# Mutations in an antibody Fv against a Pseudomonas DUF1652 protein

The target was a DUF1652 domain-containing protein from Pseudomonas.

Target sequence: MKNGLESAGRALSYGLQPYRVDCRRDSPATLVAQIFHPQEPLLLIRINLTNEEANNPFKLNATVTRLRSQLDALAAYVSSVVLADGEERCLRA

Starting heavy (HC) and light (LC) chains, each numbered sequentially: VH: EVQLLESGPELVRLGASVKVSCKASGYDLTILGVYWVKQSHGKSLEWIGYINPLFEDLSYNQKFKGKATLTVDKSSSTAFMHLNSLTSEDSAVYYCARDPEYTPLAGDSDYWGQGTSVTVSS VL: DIVMTQAAPSVPVTPGESVSISCRSSKSLLFSNGNSFLYWFLQRPGQSPQLLIYRASNRLSGVPDRFSGSGSGTAFTLRISKVEAEDVGVYYCMQDVEDPYTFGGGTKLDVK

Here is the predicted structure of the unmutated complex.
């Protein structure tokens, strides 16, 4: 259903701000979400979601909470590498 | 600089097991992960699977489920691939590699191990 | 699985000439943000593969500007202008849109 894909994409985008989310249908039963760095053309993680995970508010919220923790850890790592190479960018914005 | 250093060549018997190691330096293996690729002599590349500890992500090509087991040892910064129940079809060069999407984070040096030759003999 | 097809298994070339290597995917590699998740690797004789191009058209730092990638969706091209002897090897395309990641069959650049 078209609205289900767009709705899941919007919910992920809202819950994972400031990360950018691109969501597409992988099969009749699954979606693929790609989560990008807020400013750079850098893909941080690709995840698969079942229709139930995408459409169940409790499962989607649990996924968002887990991903946020993981993405924040990745972002902190990226910031430490960038700062070691000089003051080129702030990735925490 | 990113470096992935694999263990040396293996000559193993039919039906045995082998464990290939891949030591990472220049990036945090537990954050950026690693994938494994098989190349049989004179043939194309086959993706075996991927492990990323940060995201708790462990994925196998269905063709290699039950054949390959991927693990990471954080303390030694080393990824491992275990191949069981070896047959002559498992004779190949095995590479570890980092996901190319993370290239800007770890410099522009080599992102592939040098390859581990596994030869299965009867 | 997404099938990656490189129709030409080999392309002979004379140094100084330009060449194009084609790759097609059985499924679109394009996302709504305009990125196609297509990669080009070179494997020189006796060496590991090395990344040349990511996201169809982005040249890795340190790769000579005679290498360029183009295409979108299901059809992609690697162009090598003014081929040099060091460009000999097998060129592979790869997708990472979905598991399993899959490679093309390879195109050997036979520099004469």
């Amino acid at each position: 259903m078209k609205n289900g894909l767009e709705s899941a994409g919007r919910a992920l985008s809202y819950g994972l701000q400031p990360y950018r989310v691109d969501c597409r249908r992988d099969s009749p039963a699954t979606l693929v979400a790609q989560i990008f760095h807020p400013q750079e053309p850098l893909l941080l993680i690709r995840i698969n979601l079942t229709n139930e995970e995408a459409n169940n508010p409790f499962k989607l919220n649990a996924t968002v909470t887990r991903l946020r923790s993981q993405l924040d850890a990745l972002a902190a790592y990226v910031s430490s590498v960038v700062l070691a190479d000089g003051e080129e960018r702030c990735l925490r914005a | 600089e990113v470096q992935l250093l694999e263990s040396g060549p293996e000559l193993v018997r039919l039906g045995a097991s082998v464990k290939v190691s891949c030591k990472a330096s220049g990036y945090d293996l537990t954050i950026l992960g690693v994938y494994w690729v098989k190349q049989s002599h004179g043939k194309s590349l086959e993706w075996i699977g991927y492990i990323n500890p940060l995201f708790e992500d462990l994925s196998y090509n269905q063709k290699f489920k039950g054949k390959a087991t991927l693990t990471v040892d954080k303390s030694s910064s080393t990824a491992f691939m275990h191949l069981n129940s070896l047959t002559s079809e498992d004779s190949a060069v095995y590479y570890c590699a980092r996901d190319p999407e993370y290239t800007p984070l770890a410099g522009d040096s080599d992102y592939w191990g040098q390859g581990t030759s596994v030869t299965v003999s009867s | 699985d997404i099938v990656m097809t490189q129709a030409a298994p080999s392309v002979p070339v004379t140094p100084g000439e330009s060449v194009s290597i084609s790759c097609r995917s059985s499924k679109s590699l394009l996302f709504s943000n305009g990125n196609s998740f297509l990669y080009w690797f070179l494997q020189r004789p006796g060496q590991s593969p090395q990344l040349l191009i990511y996201r169809a058209s982005n040249r890795l730092s340190g790769v000579p500007d005679r290498f360029s990638g183009s295409g979108s969706g299901t059809a992609f091209t690697l162009r090598i202008s003014k081929v040099e002897a060091e460009d000999v090897g097998v060129y592979y395309c790869m997708q990472d849109v979905e598991d399993p990641y899959t490679f093309g069959g390879g195109t050997k650049l036979d520099v004469k």

All structures were modelled, and the binding effects were predicted from those models rather than measured.

## Isoleucine in place of LC Tyr101

This variant was predicted to bind about as strongly as its parent, the starting design, which was retained. Tyrosine had rested against target Arg46, whereas isoleucine made no steady contact. A new salt bridge from LC Asp96 to that arginine may have compensated.

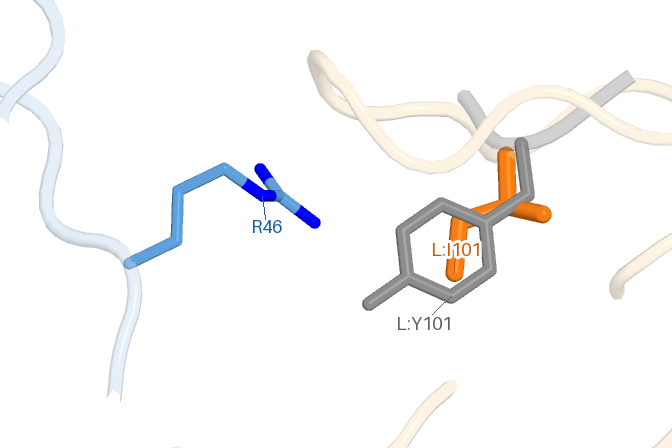
Isoleucine in place of LC Tyr101 near target Arg46, with the old side chain gray, the new orange and the target blue. Here and below, any dashes link polar atoms that lie close in one sampled model; the description keeps to bonds found in a majority of the models.

## Threonine in place of HC Ile31, methionine in place of HC Leu105, isoleucine in place of LC Phe37

The predicted change in binding was a large decrease, with no reliable pose. The original residues had covered target Leu74 and Tyr77, Leu42 and Val78, and Phe36 and Leu43, respectively. Disturbing three hydrophobic patches together was probably too much.

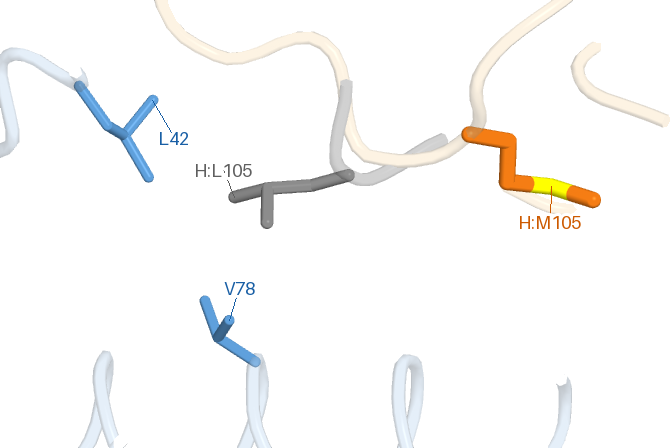
Methionine in place of HC Leu105, overlaid on the parent's pose near target Leu42 and Val78.

## Valine in place of HC Phe55, aspartate in place of LC Phe31, tryptophan in place of LC Asp99

These mutations greatly weakened the modelled interaction and left the pose uncertain. HC Phe55 had contacted target Ile45, Gln70, Leu71 and Leu74, LC Phe31 had lain across the target's strands, and LC Asp99 had paired with target Arg46. Losing two rings and a salt bridge plausibly explained the drop.

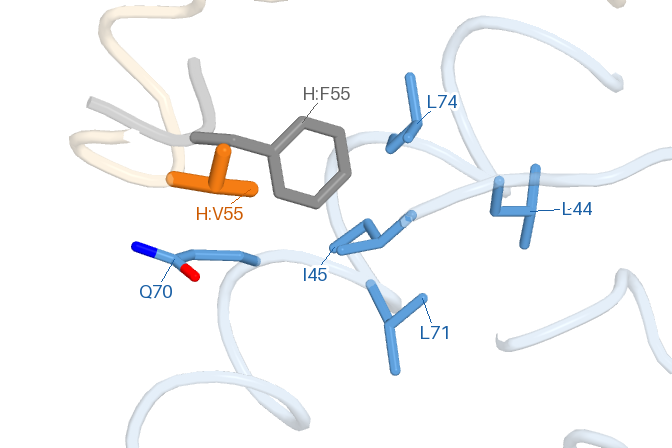
Valine in place of HC Phe55 near target Ile45, Leu71 and Leu74.

## Tyrosine in place of HC Phe55, glycine in place of HC Tyr102, methionine in place of LC Leu30

Predicted affinity was sharply reduced, and no dependable pose emerged. Glycine removed a side chain that had packed against target Leu44 and hydrogen-bonded to its backbone, while tyrosine brought a hydroxyl to a largely nonpolar site. Either could have hurt.

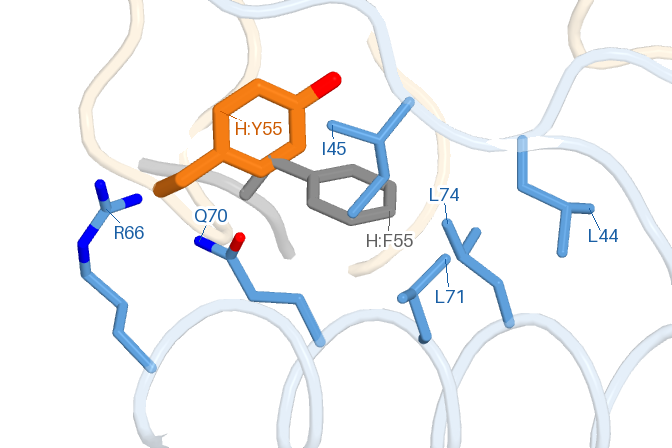
Tyrosine in place of HC Phe55 near target Ile45, Gln70 and Leu74.

## Histidine in place of HC Leu54

This binder was predicted to bind far more weakly than the parent and could not be placed confidently. Leucine had touched target Leu74, with a backbone hydrogen bond to target Gln70. The more polar histidine probably suited that helix face poorly.

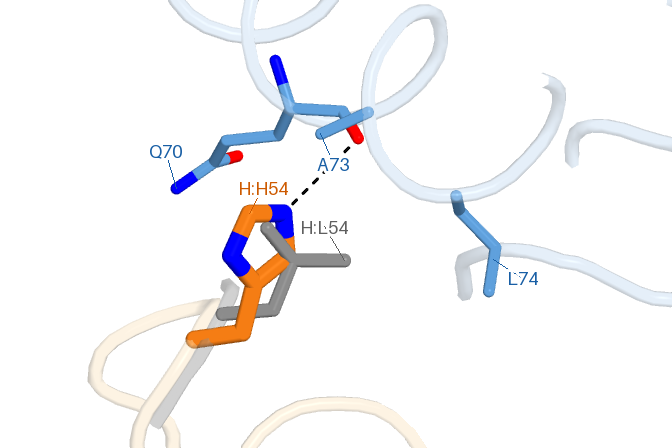
Histidine in place of HC Leu54 near target Gln70, Ala73 and Leu74.

## Tyrosines in place of LC Asn35 and LC Phe37, tryptophan in place of LC Tyr101

The computed change in binding was an increase, and this variant became the parent. LC Tyr35 reached target Pro41, where asparagine had made no lasting contact. LC Tyr37 stayed against target Phe36, and its added hydroxyl bonded to the Pro41 backbone. Tryptophan only grazed target Arg46, so the tyrosines seemed the likelier contributors.

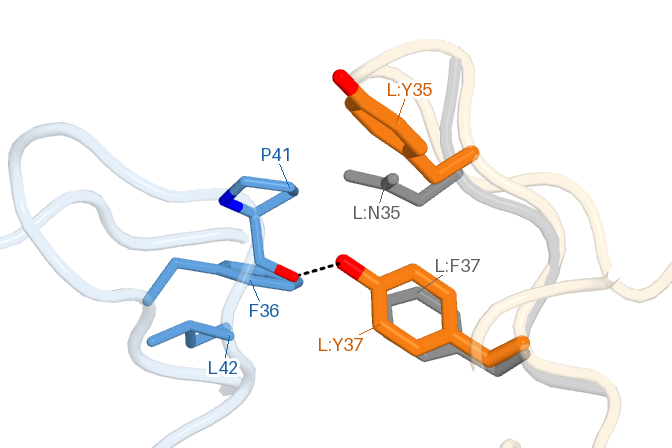
Tyrosines in place of LC Asn35 and LC Phe37 near target Phe36 and Pro41, with the old binder overlaid on the new pose.

## Aspartate in place of HC Glu56

This mutation left the predicted interaction essentially alone and was not kept. Glutamate had only brushed target Arg66 and Gln70, and the shorter acid still brushed Gln70.

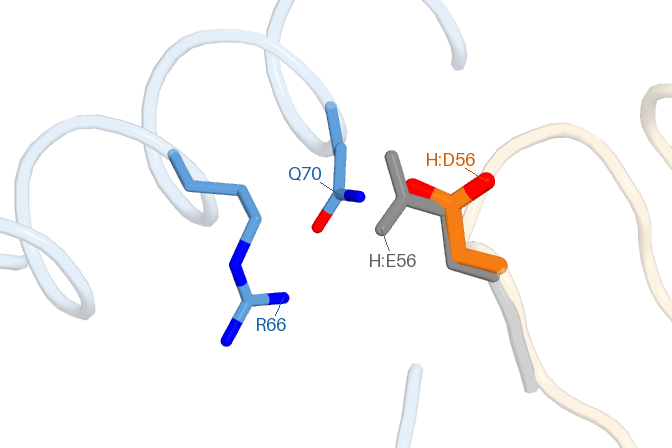
Aspartate in place of HC Glu56 near target Arg66 and Gln70.

## Tyrosine in place of HC Phe55, glutamine in place of HC Glu101, threonine in place of HC Leu105

Expected affinity fell steeply, without a trustworthy pose. HC Glu101 had contacted target Leu43, and HC Leu105 target Leu42 and Val78. Hydroxyls at the hydrophobic HC positions 55 and 105 may have been costly to bury.

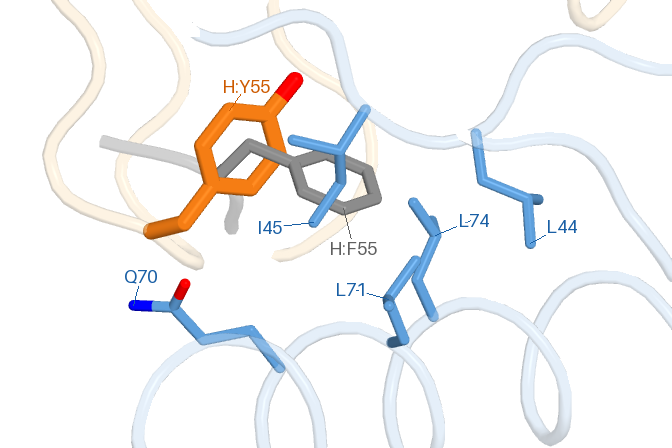
Tyrosine in place of HC Phe55 near target Ile45, Leu71 and Leu74.

## Glutamine in place of HC Asp57

This variant was predicted to bind far more strongly than the parent and replaced it. Glutamine kept the packing against target Ile45 and added a hydrogen bond to the backbone of target Arg46, plausibly because it is longer and can donate as well as accept. That arginine's salt bridge switched from LC Asp99 to HC Asp99, and LC Ser28 and LC Leu30 gained backbone hydrogen bonds to target Arg24.

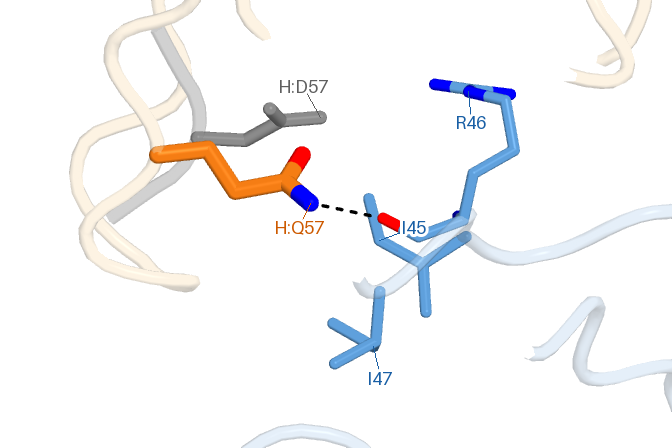
Glutamine in place of HC Asp57 near target Ile45 and Arg46.

## Phenylalanine in place of HC Leu32

The predicted effect on binding was a decrease. Leucine had contacted target Tyr77, and the ring also reached Leu74 and Val78. However, the HC Asp99 salt bridge and both backbone bonds to target Arg24 disappeared, suggesting that the extra bulk shifted the binder.

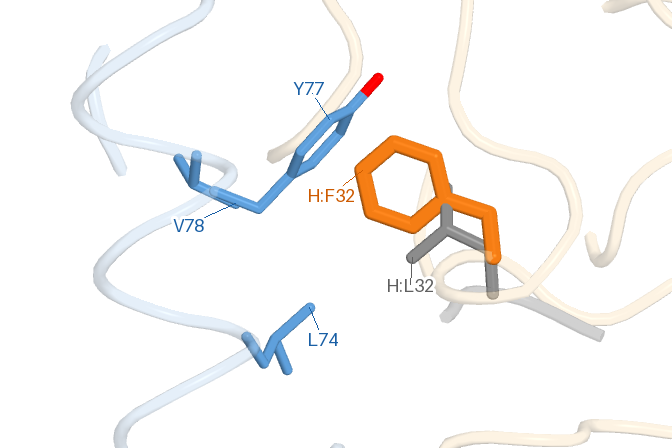
Phenylalanine in place of HC Leu32 near target Leu74, Tyr77 and Val78.

## Arginine in place of HC Tyr27, aspartate in place of LC Ser28, glycine in place of LC Tyr54

Together these greatly weakened the computed interaction. Where tyrosine had skimmed target Tyr77, arginine met target Val81 and paired with Asp85. LC Asp28 kept its backbone bond, but light-chain contacts with target Val32 and Asn48 vanished. LC position 54 had no steady contact either way, though glycine there may have loosened the framework.

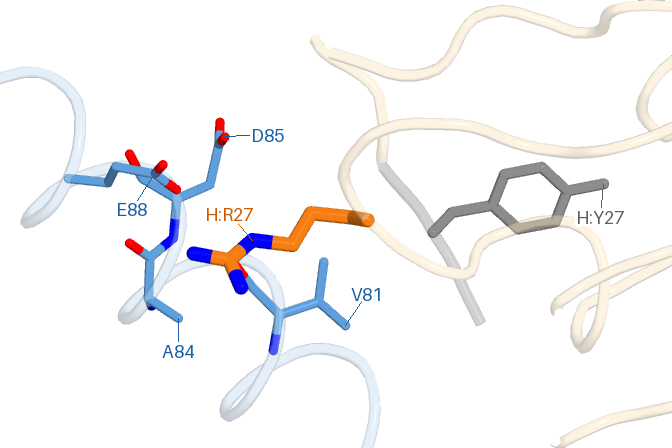
Arginine in place of HC Tyr27 near target Val81 and Asp85, with the old binder overlaid on the new pose.

## Proline in place of HC Asn52

Predicted affinity was about unchanged, so the parent stayed. A marginal contact with target Ile45 disappeared. Gains at target Arg20, Asp26 and Leu42 apparently balanced losses at Gln70 and Tyr77.

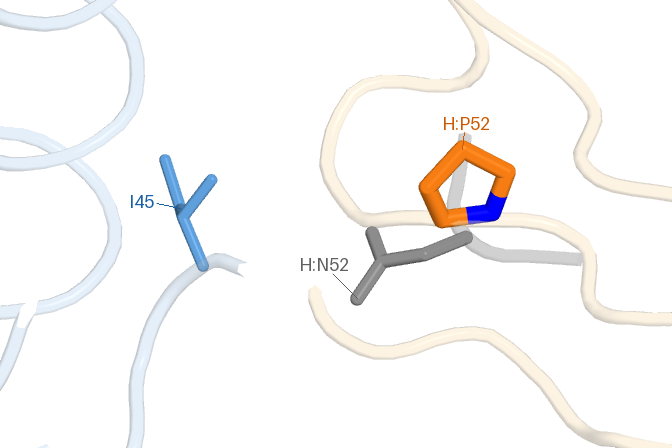
Proline in place of HC Asn52 near target Ile45.

## Tryptophan in place of LC Tyr35, phenylalanines in place of LC Tyr37 and LC Leu60

This binder was expected to bind more weakly than the parent. Tryptophan spread from target Pro41 onto Phe36 and Leu42, while LC position 60 stayed out of contact. LC Phe37 lacked the hydroxyl that had bonded to target Pro41, and the HC Asp99 salt bridge broke, perhaps outweighing the added packing.

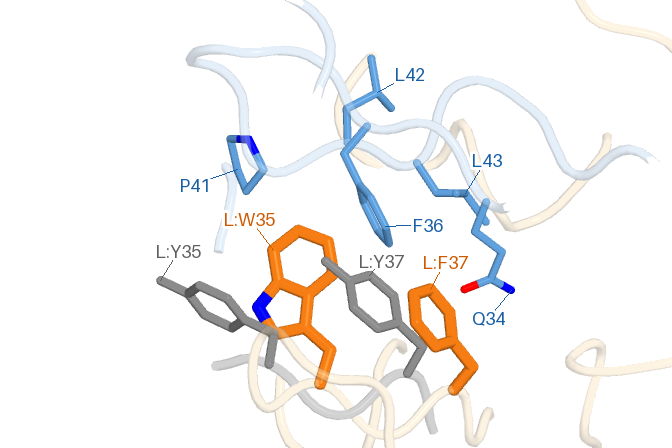
Tryptophan in place of LC Tyr35 and phenylalanine in place of LC Tyr37 near target Phe36 and Pro41.

## Phenylalanines in place of HC Tyr102 and HC Ala106, asparagine in place of LC Asp96

Modelled binding showed an increase, and all three mutations were carried forward. HC Phe102 gave up a hydrogen bond to target Leu44 but nestled among Leu42, Leu44 and Leu74. HC Phe106 reached target Val81, which alanine had not. LC Asn96 kept the backbone bond to target Arg46, so wider hydrophobic coverage was the likelier explanation.

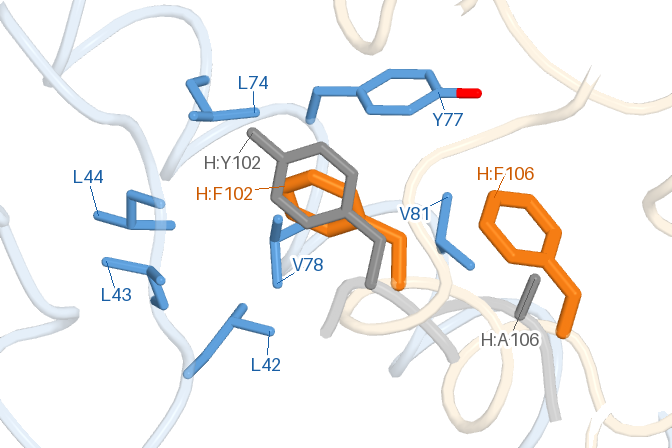
Phenylalanines in place of HC Tyr102 and HC Ala106 near target Leu42, Leu44, Leu74 and Val81.

## Glutamate in place of LC Leu30, leucine in place of LC Phe31, tyrosine in place of LC Ser32

These mutations weakened the predicted interaction. Glutamate lost the backbone bond to target Arg24, and leucine no longer covered target Asp22 or Arg24. Tyrosine traded serine's hydrogen bonds with target Arg20 and Asp22 for packing. The loop probably fitted these polar strands less well.

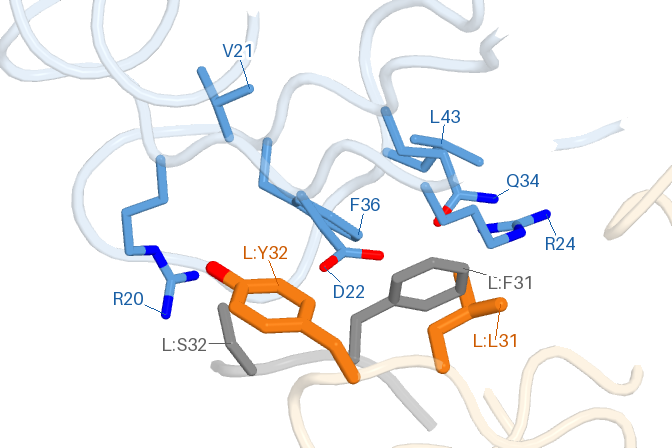
Leucine in place of LC Phe31 and tyrosine in place of LC Ser32 near target Asp22, Arg24 and Phe36.

## Isoleucine in place of HC Leu32, methionine in place of HC Leu54, tyrosine in place of HC Phe55

Computed affinity was reduced. Isoleucine scarcely reached target Tyr77, and methionine lost leucine's hold on the helix. Tyrosine contacted target Gln70, Ala73 and Leu74 but left Ile45, Leu67 and Leu71, possibly because that nonpolar site disfavored its hydroxyl.

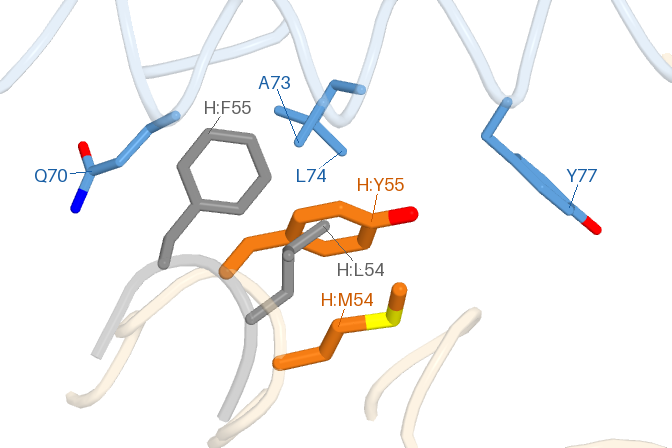
Methionine in place of HC Leu54 and tyrosine in place of HC Phe55 near target Gln70 and Leu74, with the old binder overlaid on the new pose.

## Threonine in place of HC Ser59, glutamine in place of LC Arg55, aspartate in place of LC Asn96

This variant was predicted to bind more weakly than the parent. Threonine lost a faint contact with target Asn48, glutamine added a bond to the target Pro41 backbone, and aspartate kept its backbone bond. These local changes explained little, although the HC Asp99 salt bridge was again lost.

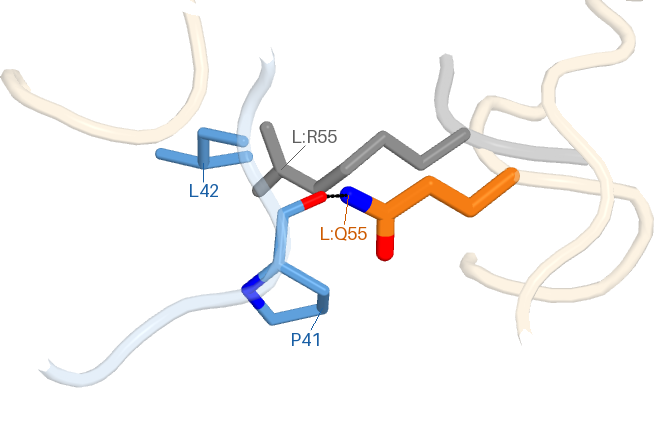
Glutamine in place of LC Arg55 near target Pro41 and Leu42.

## Valine in place of LC Leu30, glycine in place of LC Asn33, tyrosine in place of LC Trp101

The expected change in binding was a large decrease. Valine lost the backbone bond to target Arg24, and glycine lost several glancing contacts. Tyrosine only grazed target Arg46, which tryptophan had packed against in the parent, and the HC Asp99 salt bridge disappeared. A looser hold on both arginines may have been responsible.

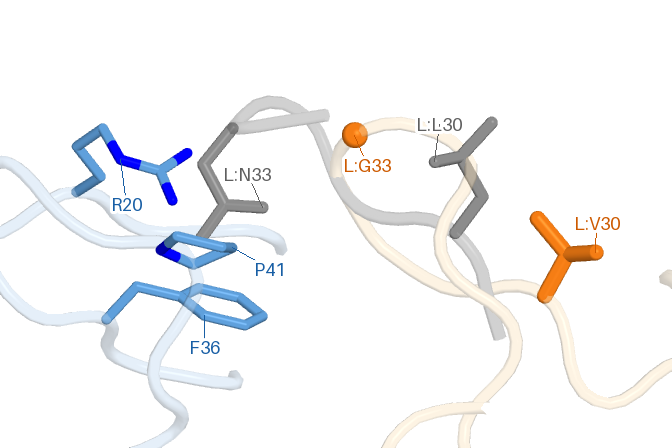
Valine in place of LC Leu30 and glycine in place of LC Asn33, with target Arg20, Phe36 and Pro41.

## The mutations carried forward

The best design combined HC Gln57, Phe102 and Phe106 with LC Tyr35, Tyr37, Asn96 and Trp101. It was predicted to bind far more strongly than the start, with a confidently modelled interface.

Final sequence: VH: EVQLLESGPELVRLGASVKVSCKASGYDLTILGVYWVKQSHGKSLEWIGYINPLFEQLSYNQKFKGKATLTVDKSSSTAFMHLNSLTSEDSAVYYCARDPEFTPLFGDSDYWGQGTSVTVSS VL: DIVMTQAAPSVPVTPGESVSISCRSSKSLLFSNGYSYLYWFLQRPGQSPQLLIYRASNRLSGVPDRFSGSGSGTAFTLRISKVEAEDVGVYYCMQNVEDPWTFGGGTKLDVK

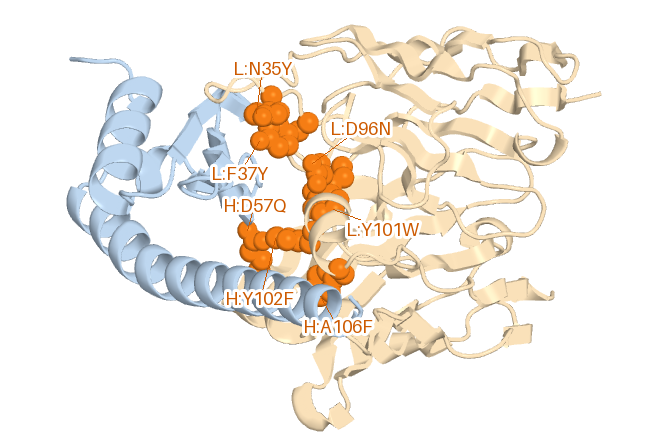
The final complex, with the target pale blue, the binder pale orange and mutated side chains as orange spheres.

The predictions favored hydrophobic side chains against the target's helix and neighboring Leu42, Leu44 and Ile45: aliphatic residues at HC 31, 32, 54 and 105, and phenylalanines at HC 55, 102 and 106. Around target Arg46 they favored glutamine at HC 57, the only gain isolated to one mutation, alongside the HC Asp99 salt bridge and LC Trp101. Tyrosines at LC 35 and 37 suited target Pro41, while LC Phe31, LC Ser32 and nearby backbone groups held the strands.

The predictions disfavored histidine at HC 54 and phenylalanine at HC 32. Every variant replacing HC Phe55, LC Leu30 or LC Phe31 also fared worse, though always with other mutations present. Extra local packing did not pay when the bonds to target Arg24 and Arg46 were lost with it.